An arginine projected from a site on the target, Protein MIX23, where helices presented a small hydrophobic patch surrounded by charged and polar side chains. A helical minibinder of 64 residues was varied against this site. All structures and outcomes described here were computed, and none was measured.

Target sequence: MSAGGQCENFLEFQESIKQMRALDDNIIYMLNTSLPTESFKGQVNSEKVCSNLFNQLQQIHKSREKKINDCILSSAESLKKLRELRENNRDDVDIDKKFKSEQRKLRLLQSEVNVEDIVNQRSLKAFKERCRTYIRTSAT

Starting binder sequence: SSIEEKIAIARRILKILEQAYNTVANELIANDDDEISEELEEAIDILLDQMTDVRKIIRALEQQ

Here is the predicted structure of the unmutated complex.
Amino acid sequence: MSAGGQCENFLEFQESIKQMRALDDNIIYMLNTSLPTESFKGQVNSEKVCSNLFNQLQQIHKSREKKINDCILSSAESLKKLRELRENNRDDVDIDKKFKSEQRKLRLLQSEVNVEDIVNQRSLKAFKERCRTYIRTSAT
Amino acid sequence: SSIEEKIAIARRILKILEQAYNTVANELIANDDDEISEELEEAIDILLDQMTDVRKIIRALEQQ
């Protein structure tokens, strides 16, 4: 369908993921400013705040995971085709360069997955510290 | 077992492969020997292919 061109320009893809990762910080900021601290007497509907923001965080993580996974699968398919071309055209320098470029792209995409794991765990930890009594930990 | 259990197993396998990938990638960064570097790069590409296969399995299970 329409998803095939999402990571043709890796730098644009990487910037898009970086912007999506910043949304986690916005969620945590809203969490920190919407819940009472130990020094406040006022009451906020903490259960609704935690539940609503947790759902938003989970949706952001799910969307990011899908975007990265779609790009990985698209890149892997291109690499499979380039591998076959390279096997049939062993002396072609342009095909070899394209194959190696696609290999590097897939390695960079795995690096983005590694960063994603760190970011997700950091965001989830920060969230659980503030909403521990109001949320079920369904992610584990 | 249920589809949810199969997805959980596949995600655990993917995690194990990612840990292996990261180990080999770190060894590549630390290595000064060109022949060993070529072997490590080949191992990295094999691991990436295996991780891709597991990702395809997970996607197929999620669509059931």
């Amino acid at each position: 369908m329409s998803a095939g061109g999402q990571c043709e320009n890796f730098l644009e893809f990487q910037e898009s993921i970086k912007q999506m990762r910043a949304l986690d910080d916005n969620i945590i900021y809203m969490l920190n400013t919407s819940l009472p601290t130990e020094s406040f007497k006022g009451q906020v509907n903490s259960e609704k705040v935690c539940s609503n923001l947790f759902n938003q965080l989970q949706q952001i993580h799910k969307s990011r995971e899908k975007k990265i996974n779609d790009c990985i699968l698209s890149s892997a398919e291109s690499l499979k085709k380039l591998r076959e071309l390279r096997e049939n055209n062993r002396d072609d320098v342009d095909i070899d360069k394209k194959f190696k470029s696609e290999q590097r792209k897939l390695r960079l995409l795995q690096s983005e997955v590694n960063v994603e794991d760190i970011v997700n765990q950091r965001s989830l930890k920060a969230f659980k510290e503030r909403c521990r009594t109001y949320i079920r930990t369904s992610a584990t | 077992s249920s589809i949810e259990e199969k997805i959980a197993i596949a995600r655990r396998i993917l995690k194990i492969l990612e840990q292996a990938y990261n180990t080999v990638a770190n060894e590549l960064i630390a290595n000064d020997d060109d022949e060993i570097s070529e072997e490590l790069e080949e191992a990295i590409d094999i691991l990436l292919d295996q991780m891709t296969d597991v990702r395809k399995i997970i996607r197929a299970l999620e669509q059931q």

In the starting model, that arginine, target Arg107, formed a salt bridge with Asp45 and lay against Ile44 and Leu48, all on binder helix 2. The same helix continued across target Ala76, Leu73 and Ile72, while helix 1 reached target Glu65, Gln110, Asn114 and Asp117. Each mutant was made from and compared with the best design so far, called the reference.

Due to E18Y, Y21F, I44N and L48D, the predicted interaction was severely undermined. No reliable pose emerged, so, as for every such mutant, any explanation was an inference from the reference contacts. Binder Leu48 had rested against target Leu106, Arg107 and Gln110, and a carboxylate probably suited that partly nonpolar setting poorly.

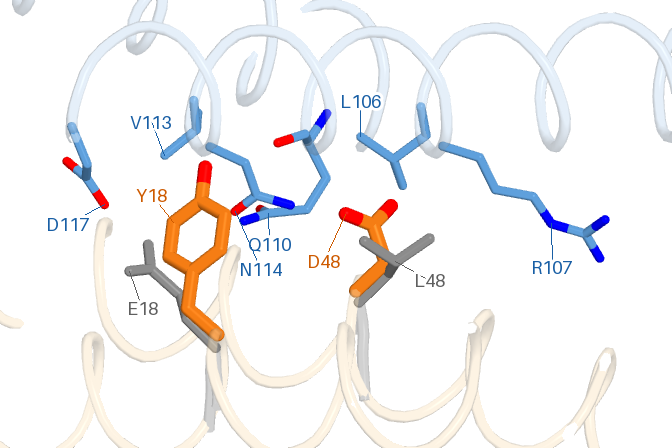
E18Y and L48D are overlaid on the reference pose near target Leu106, Arg107 and Asp117, with old side chains gray, new ones orange and target residues blue. Dashes in these pictures mark polar contacts in a single prediction; the text follows the consensus of the predictions, so the two can differ.

When E18N, R55Y, K56V and R59T were introduced, modelled binding was much looser. Binder Arg55, Lys56 and Arg59 had covered target Ile72 and Leu73, and Arg59 had also paired with target Asp70. Threonine could supply neither the reach nor the charge for that pairing.

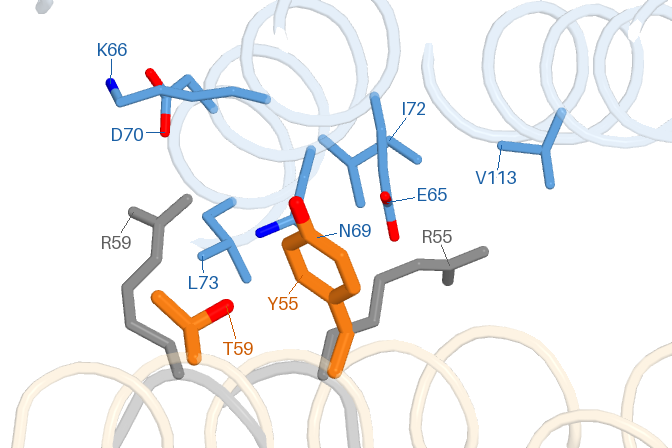
R55Y and R59T are overlaid on the reference pose near target Asp70, Ile72 and Leu73.

Under I44R and D45E, the computed interaction was strongly disfavoured. Both original residues had contacted target Arg107. A second arginine may have repelled it, while the longer acid may have misplaced the salt bridge and the hydrogen bond to target Gln103.

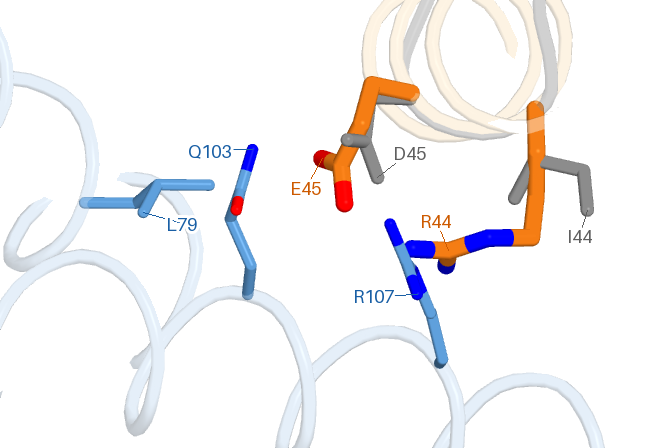
I44R and D45E are overlaid on the reference pose near target Gln103 and Arg107.

The predicted outcome of N22Y, D45Q, L48T and M51Y was a large loss of engagement. The replacements removed the binder amide bonded to target Asn114, neutralized the partner of target Arg107 and reshaped the packing around target Gln110. Their effects could not be separated.

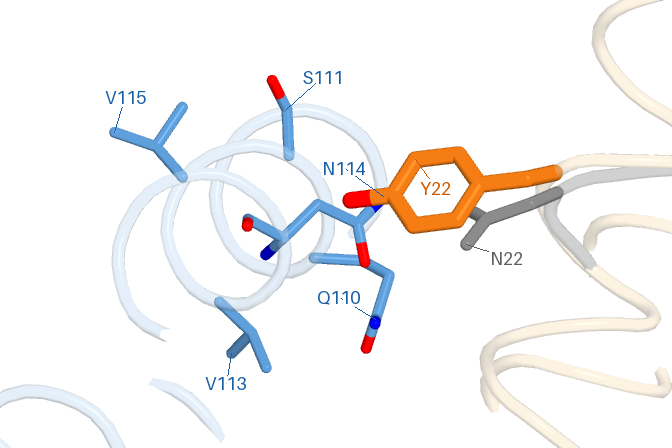
N22Y is overlaid on the reference pose near target Gln110 and Asn114.

E41D with R59Q sharply reduced predicted affinity. Binder Glu41 had only grazed target Arg107, whereas Arg59 had engaged target Asp70 and Leu73, making the lost positive charge a plausible cause.

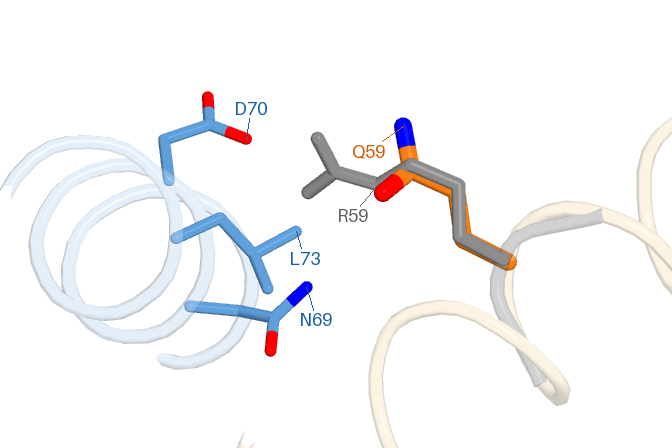
R59Q is overlaid on the reference pose near target Asn69, Asp70 and Leu73.

Due to K15R and T52L, the modelled interaction was undermined. The first replacement preserved the charge that had paired with target Asp117. The second put a larger side chain where threonine already met target Ala76, possibly crowding the helices.

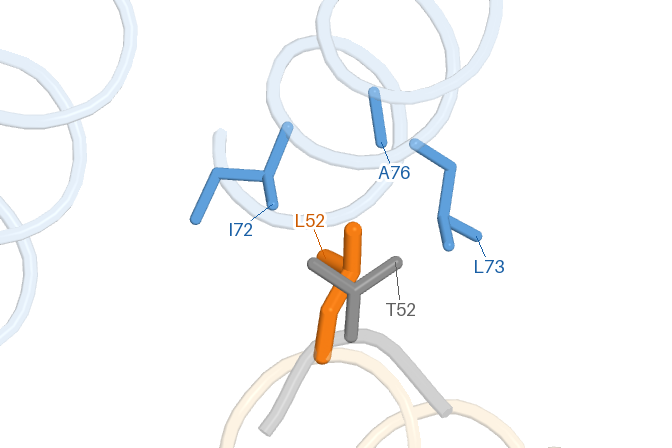
T52L is shown with target Ile72, Leu73 and Ala76.

Introducing L48A and M51Y gave far looser predicted binding. Both original side chains had lain against target Gln110. Alanine presumably left a gap beside target Leu106, and the rigid tyrosine ring may have fitted less readily than flexible methionine.

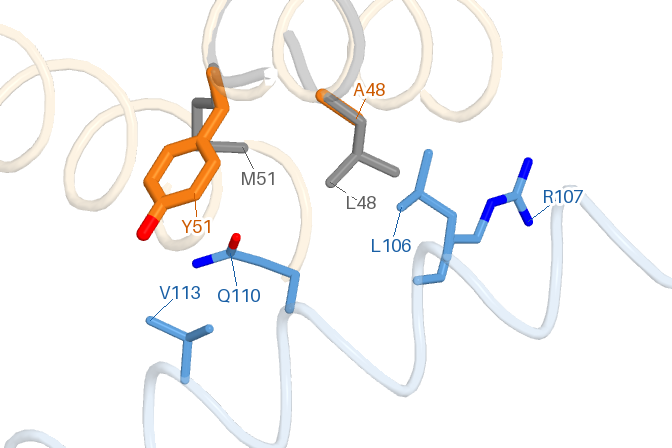
L48A and M51Y are overlaid on the reference pose near target Leu106, Arg107 and Gln110.

With E41D and K56G, interaction was predicted to be heavily disfavoured. Besides shortening the acid near target Arg107, this mutant deleted a side chain that had covered target Leu73. Glycine may also have destabilized binder helix 2.

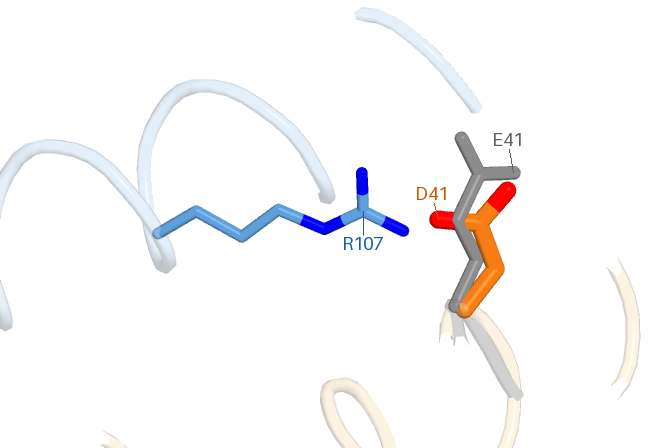
E41D is overlaid on the reference pose beside target Arg107.

The computed outcome of R11H and D49Q was a loss of engagement. Binder Arg11 had formed a salt bridge with target Glu65, as had binder Asp49 with target Arg83. The largely neutral replacements probably offered little in exchange.

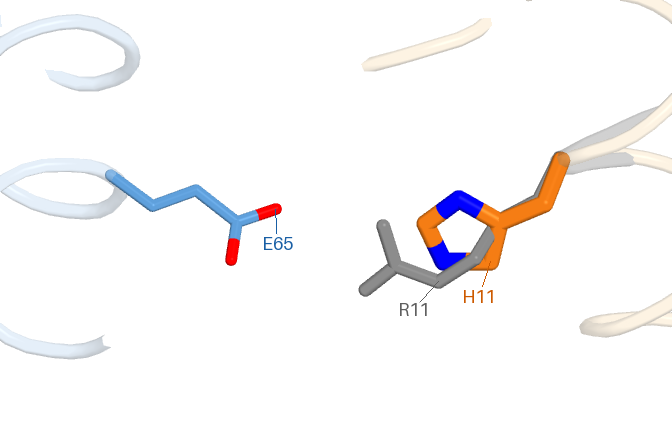
R11H is overlaid on the reference pose beside target Glu65.

Together, I16R, I44L, L48F and R59E greatly reduced expected affinity. Binder Ile16 had made no consistent target contact, but the charge reversal at position 59 faced target Asp70 and probably repelled it. Altered packing around target Arg107 may have contributed.

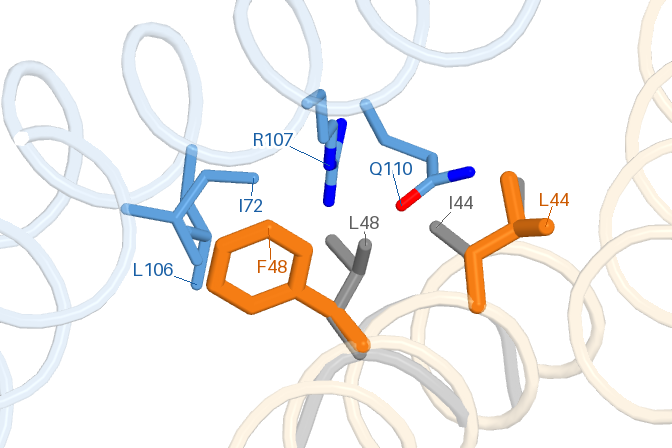
L48F and I44L are overlaid on the reference pose near target Leu106, Arg107 and Gln110.

Owing to N22D and D45G, the predicted interaction was badly undermined. Glycine eliminated the carboxylate that had held target Gln103 and Arg107, and the binder's hydrogen-bonding partner for target Asn114 became an acid.

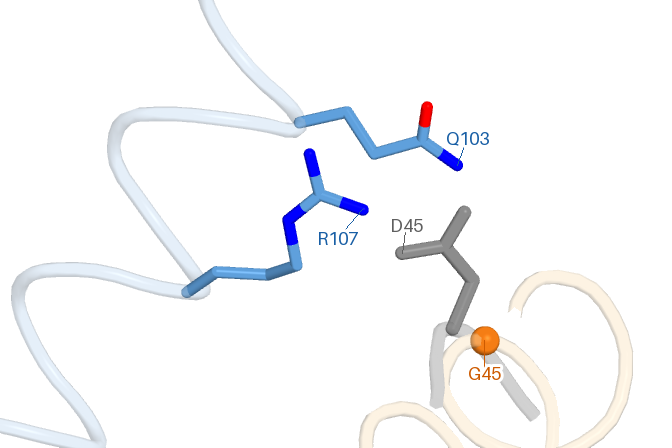
D45G is shown with target Gln103 and Arg107.

When E39R and K56R were introduced, computed binding was much looser. Binder Glu39 had no persistent contact, and arginine resembled the lysine that had lain on target Leu73, so the contacts did not explain this result. The starting design remained the reference.

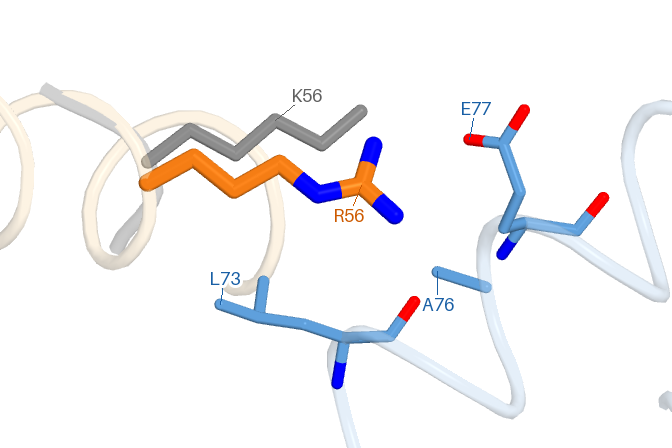
K56R is overlaid on the reference pose near target Leu73, Ala76 and Glu77.

Under E41D, D49F, R55I and K56R, the predicted interaction was favoured, and this mutant became the reference. Binder position 49 traded its salt bridge to target Arg83 for phenylalanine packing against Ala76, Leu79, Lys80 and Arg83. A ring plausibly suited this patch because the long stems of lysine and arginine extend its nonpolar surface. Binder Ile55 met target Asn69 and Leu73, replacing the arginine's contacts with Ile72 and Gln110. Binder Asp41 gained a salt bridge and a backbone hydrogen bond with target Arg107, while binder Arg56 stayed on target Leu73 and paired with Glu77, despite the nearby positive charge of Lys80. No single replacement could be credited, and both E41D and K56R had appeared in poorer mutants.

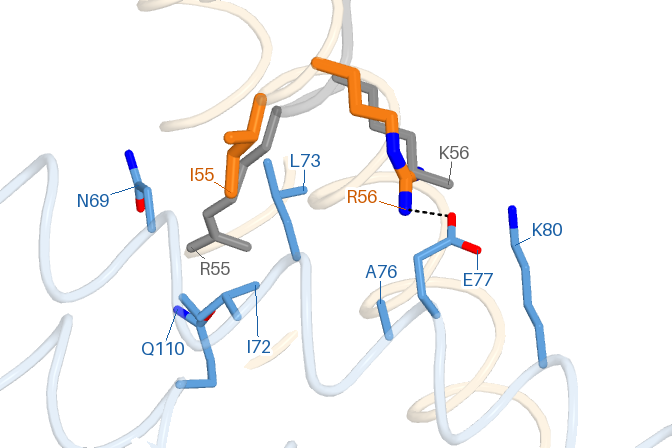
R55I and K56R are shown with target Asn69, Leu73, Glu77 and Lys80.

The modelled outcome of K15R and I46E was a large improvement in engagement, and both were carried forward. Binder Ile46 had made no lasting contact, whereas Glu46 paired with target Arg83, restoring the acidic partner removed by D49F. Binder Arg15 did not maintain the lysine's bridge to target Asp117 in this model, which pointed to Glu46 as the likelier contributor without isolating it. Elsewhere, binder Asp41 gained a hydrogen bond to target Gln103, Thr52 reached target Leu73, and Arg59 bonded to the backbone of target Lys66.

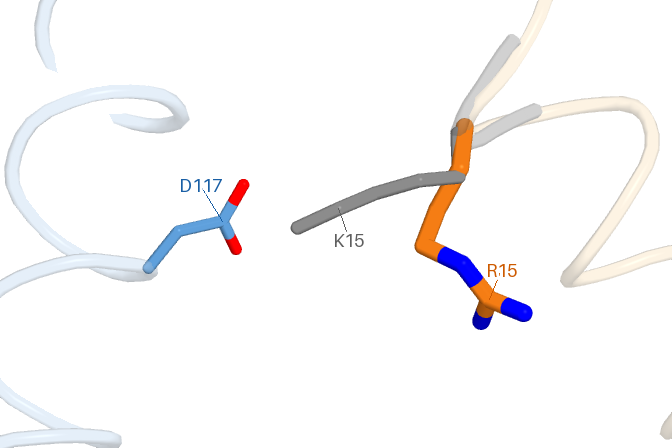
K15R is shown with target Asp117.

I44Y with R59H sharply reduced predicted affinity, and neither was kept. Histidine, shorter and mostly uncharged, was unlikely to reproduce the arginine's contacts with target Lys66, Asp70 and Leu73. Tyrosine may also have crowded target Arg107.

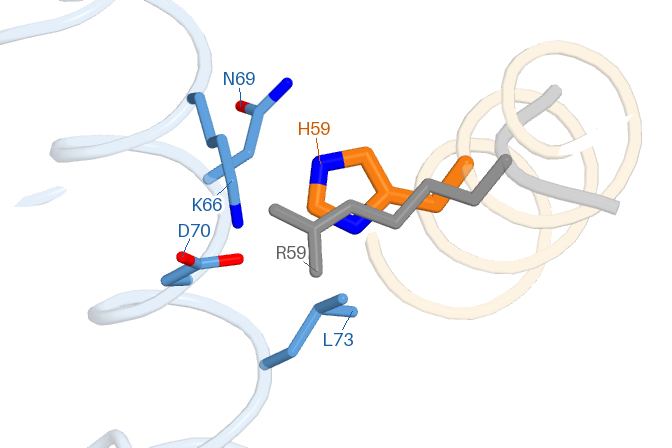
R59H is shown with target Lys66, Asp70 and Leu73.

Due to D41N and T52A, the computed interaction was reinforced, giving a new reference. Binder Asn41 gave up the salt bridge to target Arg107 and the bond to Gln103, but kept the backbone hydrogen bond with Arg107 and added a further hydrogen bond to it. Binder Ala52 only brushed target Ile72, Leu73 and Ala76, where threonine had packed against the latter two. Meanwhile, binder Asp53 paired with target Lys80, and Arg56 lost its bridge to target Glu77. The smaller residue may have let the helix settle differently, although the replacements were not tested separately.

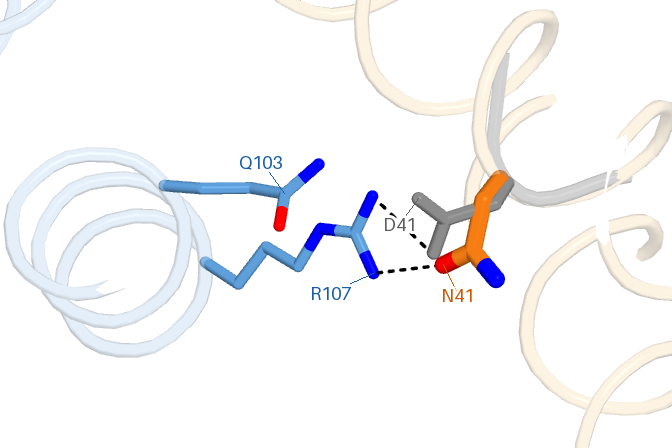
D41N is shown with target Gln103 and Arg107.

Introducing N41D, I44W, D45Y and I55Q gave far looser predicted binding, and the reference was retained. Bulky rings replaced the isoleucine and aspartate that had engaged target Arg107, probably disrupting both fit and charge pairing. A polar glutamine also replaced the isoleucine on target Leu73.

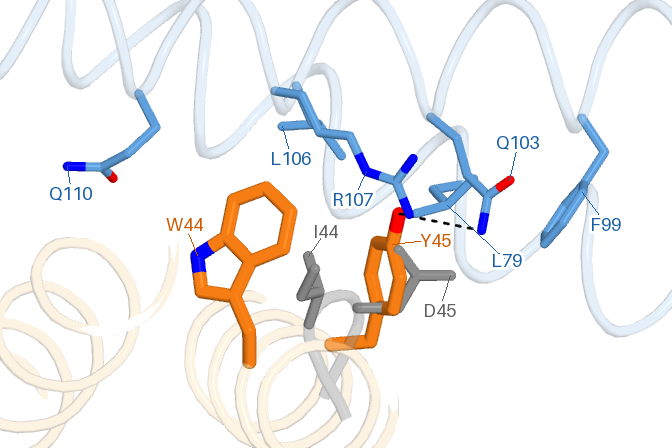
D45Y and I44W are shown with target Phe99, Gln103, Leu106 and Arg107.

The best design overall carried K15R, E41N, I46E, D49F, T52A, R55I and K56R relative to the start and was predicted to bind far better. Its interface was modelled with confidence and included a salt bridge between binder Arg15 and target Asp117.

Final binder sequence: SSIEEKIAIARRILRILEQAYNTVANELIANDDDEISEELNEAIDELLFQMADVIRIIRALEQQ

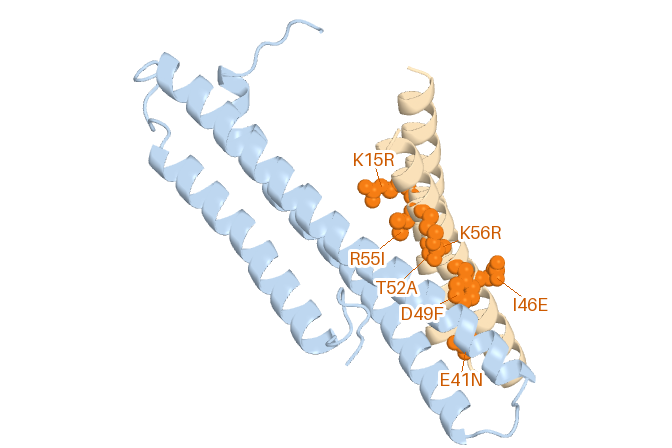
The final complex is shown with the target pale blue, the binder pale orange and side chains that differ from the start as orange spheres.

Overall, the predictions favoured a binder whose second helix combined nonpolar packing with complementary charges at its edges. Around target Arg107 and Leu106, this meant a hydrogen-bonding residue at binder position 41, a short acid at 45 and aliphatic side chains at 44 and 48. Over the patch from target Leu73 to Leu79, it meant an aromatic ring at 49, a small residue at 52, an aliphatic one at 55 and a long basic one at 56. Binder acids at 46 and 53 matched target Arg83 and Lys80, and arginine at 59 matched target Asp70. Helix 1 added basic residues at 11 and 15 for target Glu65 and Asp117, and an amide at 22 for target Asn114.

Every mutant that replaced binder Ile44, Asp45, Leu48 or Arg59 was predicted to bind far worse, although each carried more than one replacement. The predictions therefore favoured preserving those residues and avoiding bulky rings or positive charge beside target Arg107, an acid facing target Asp70, and glycine within the contacting helix.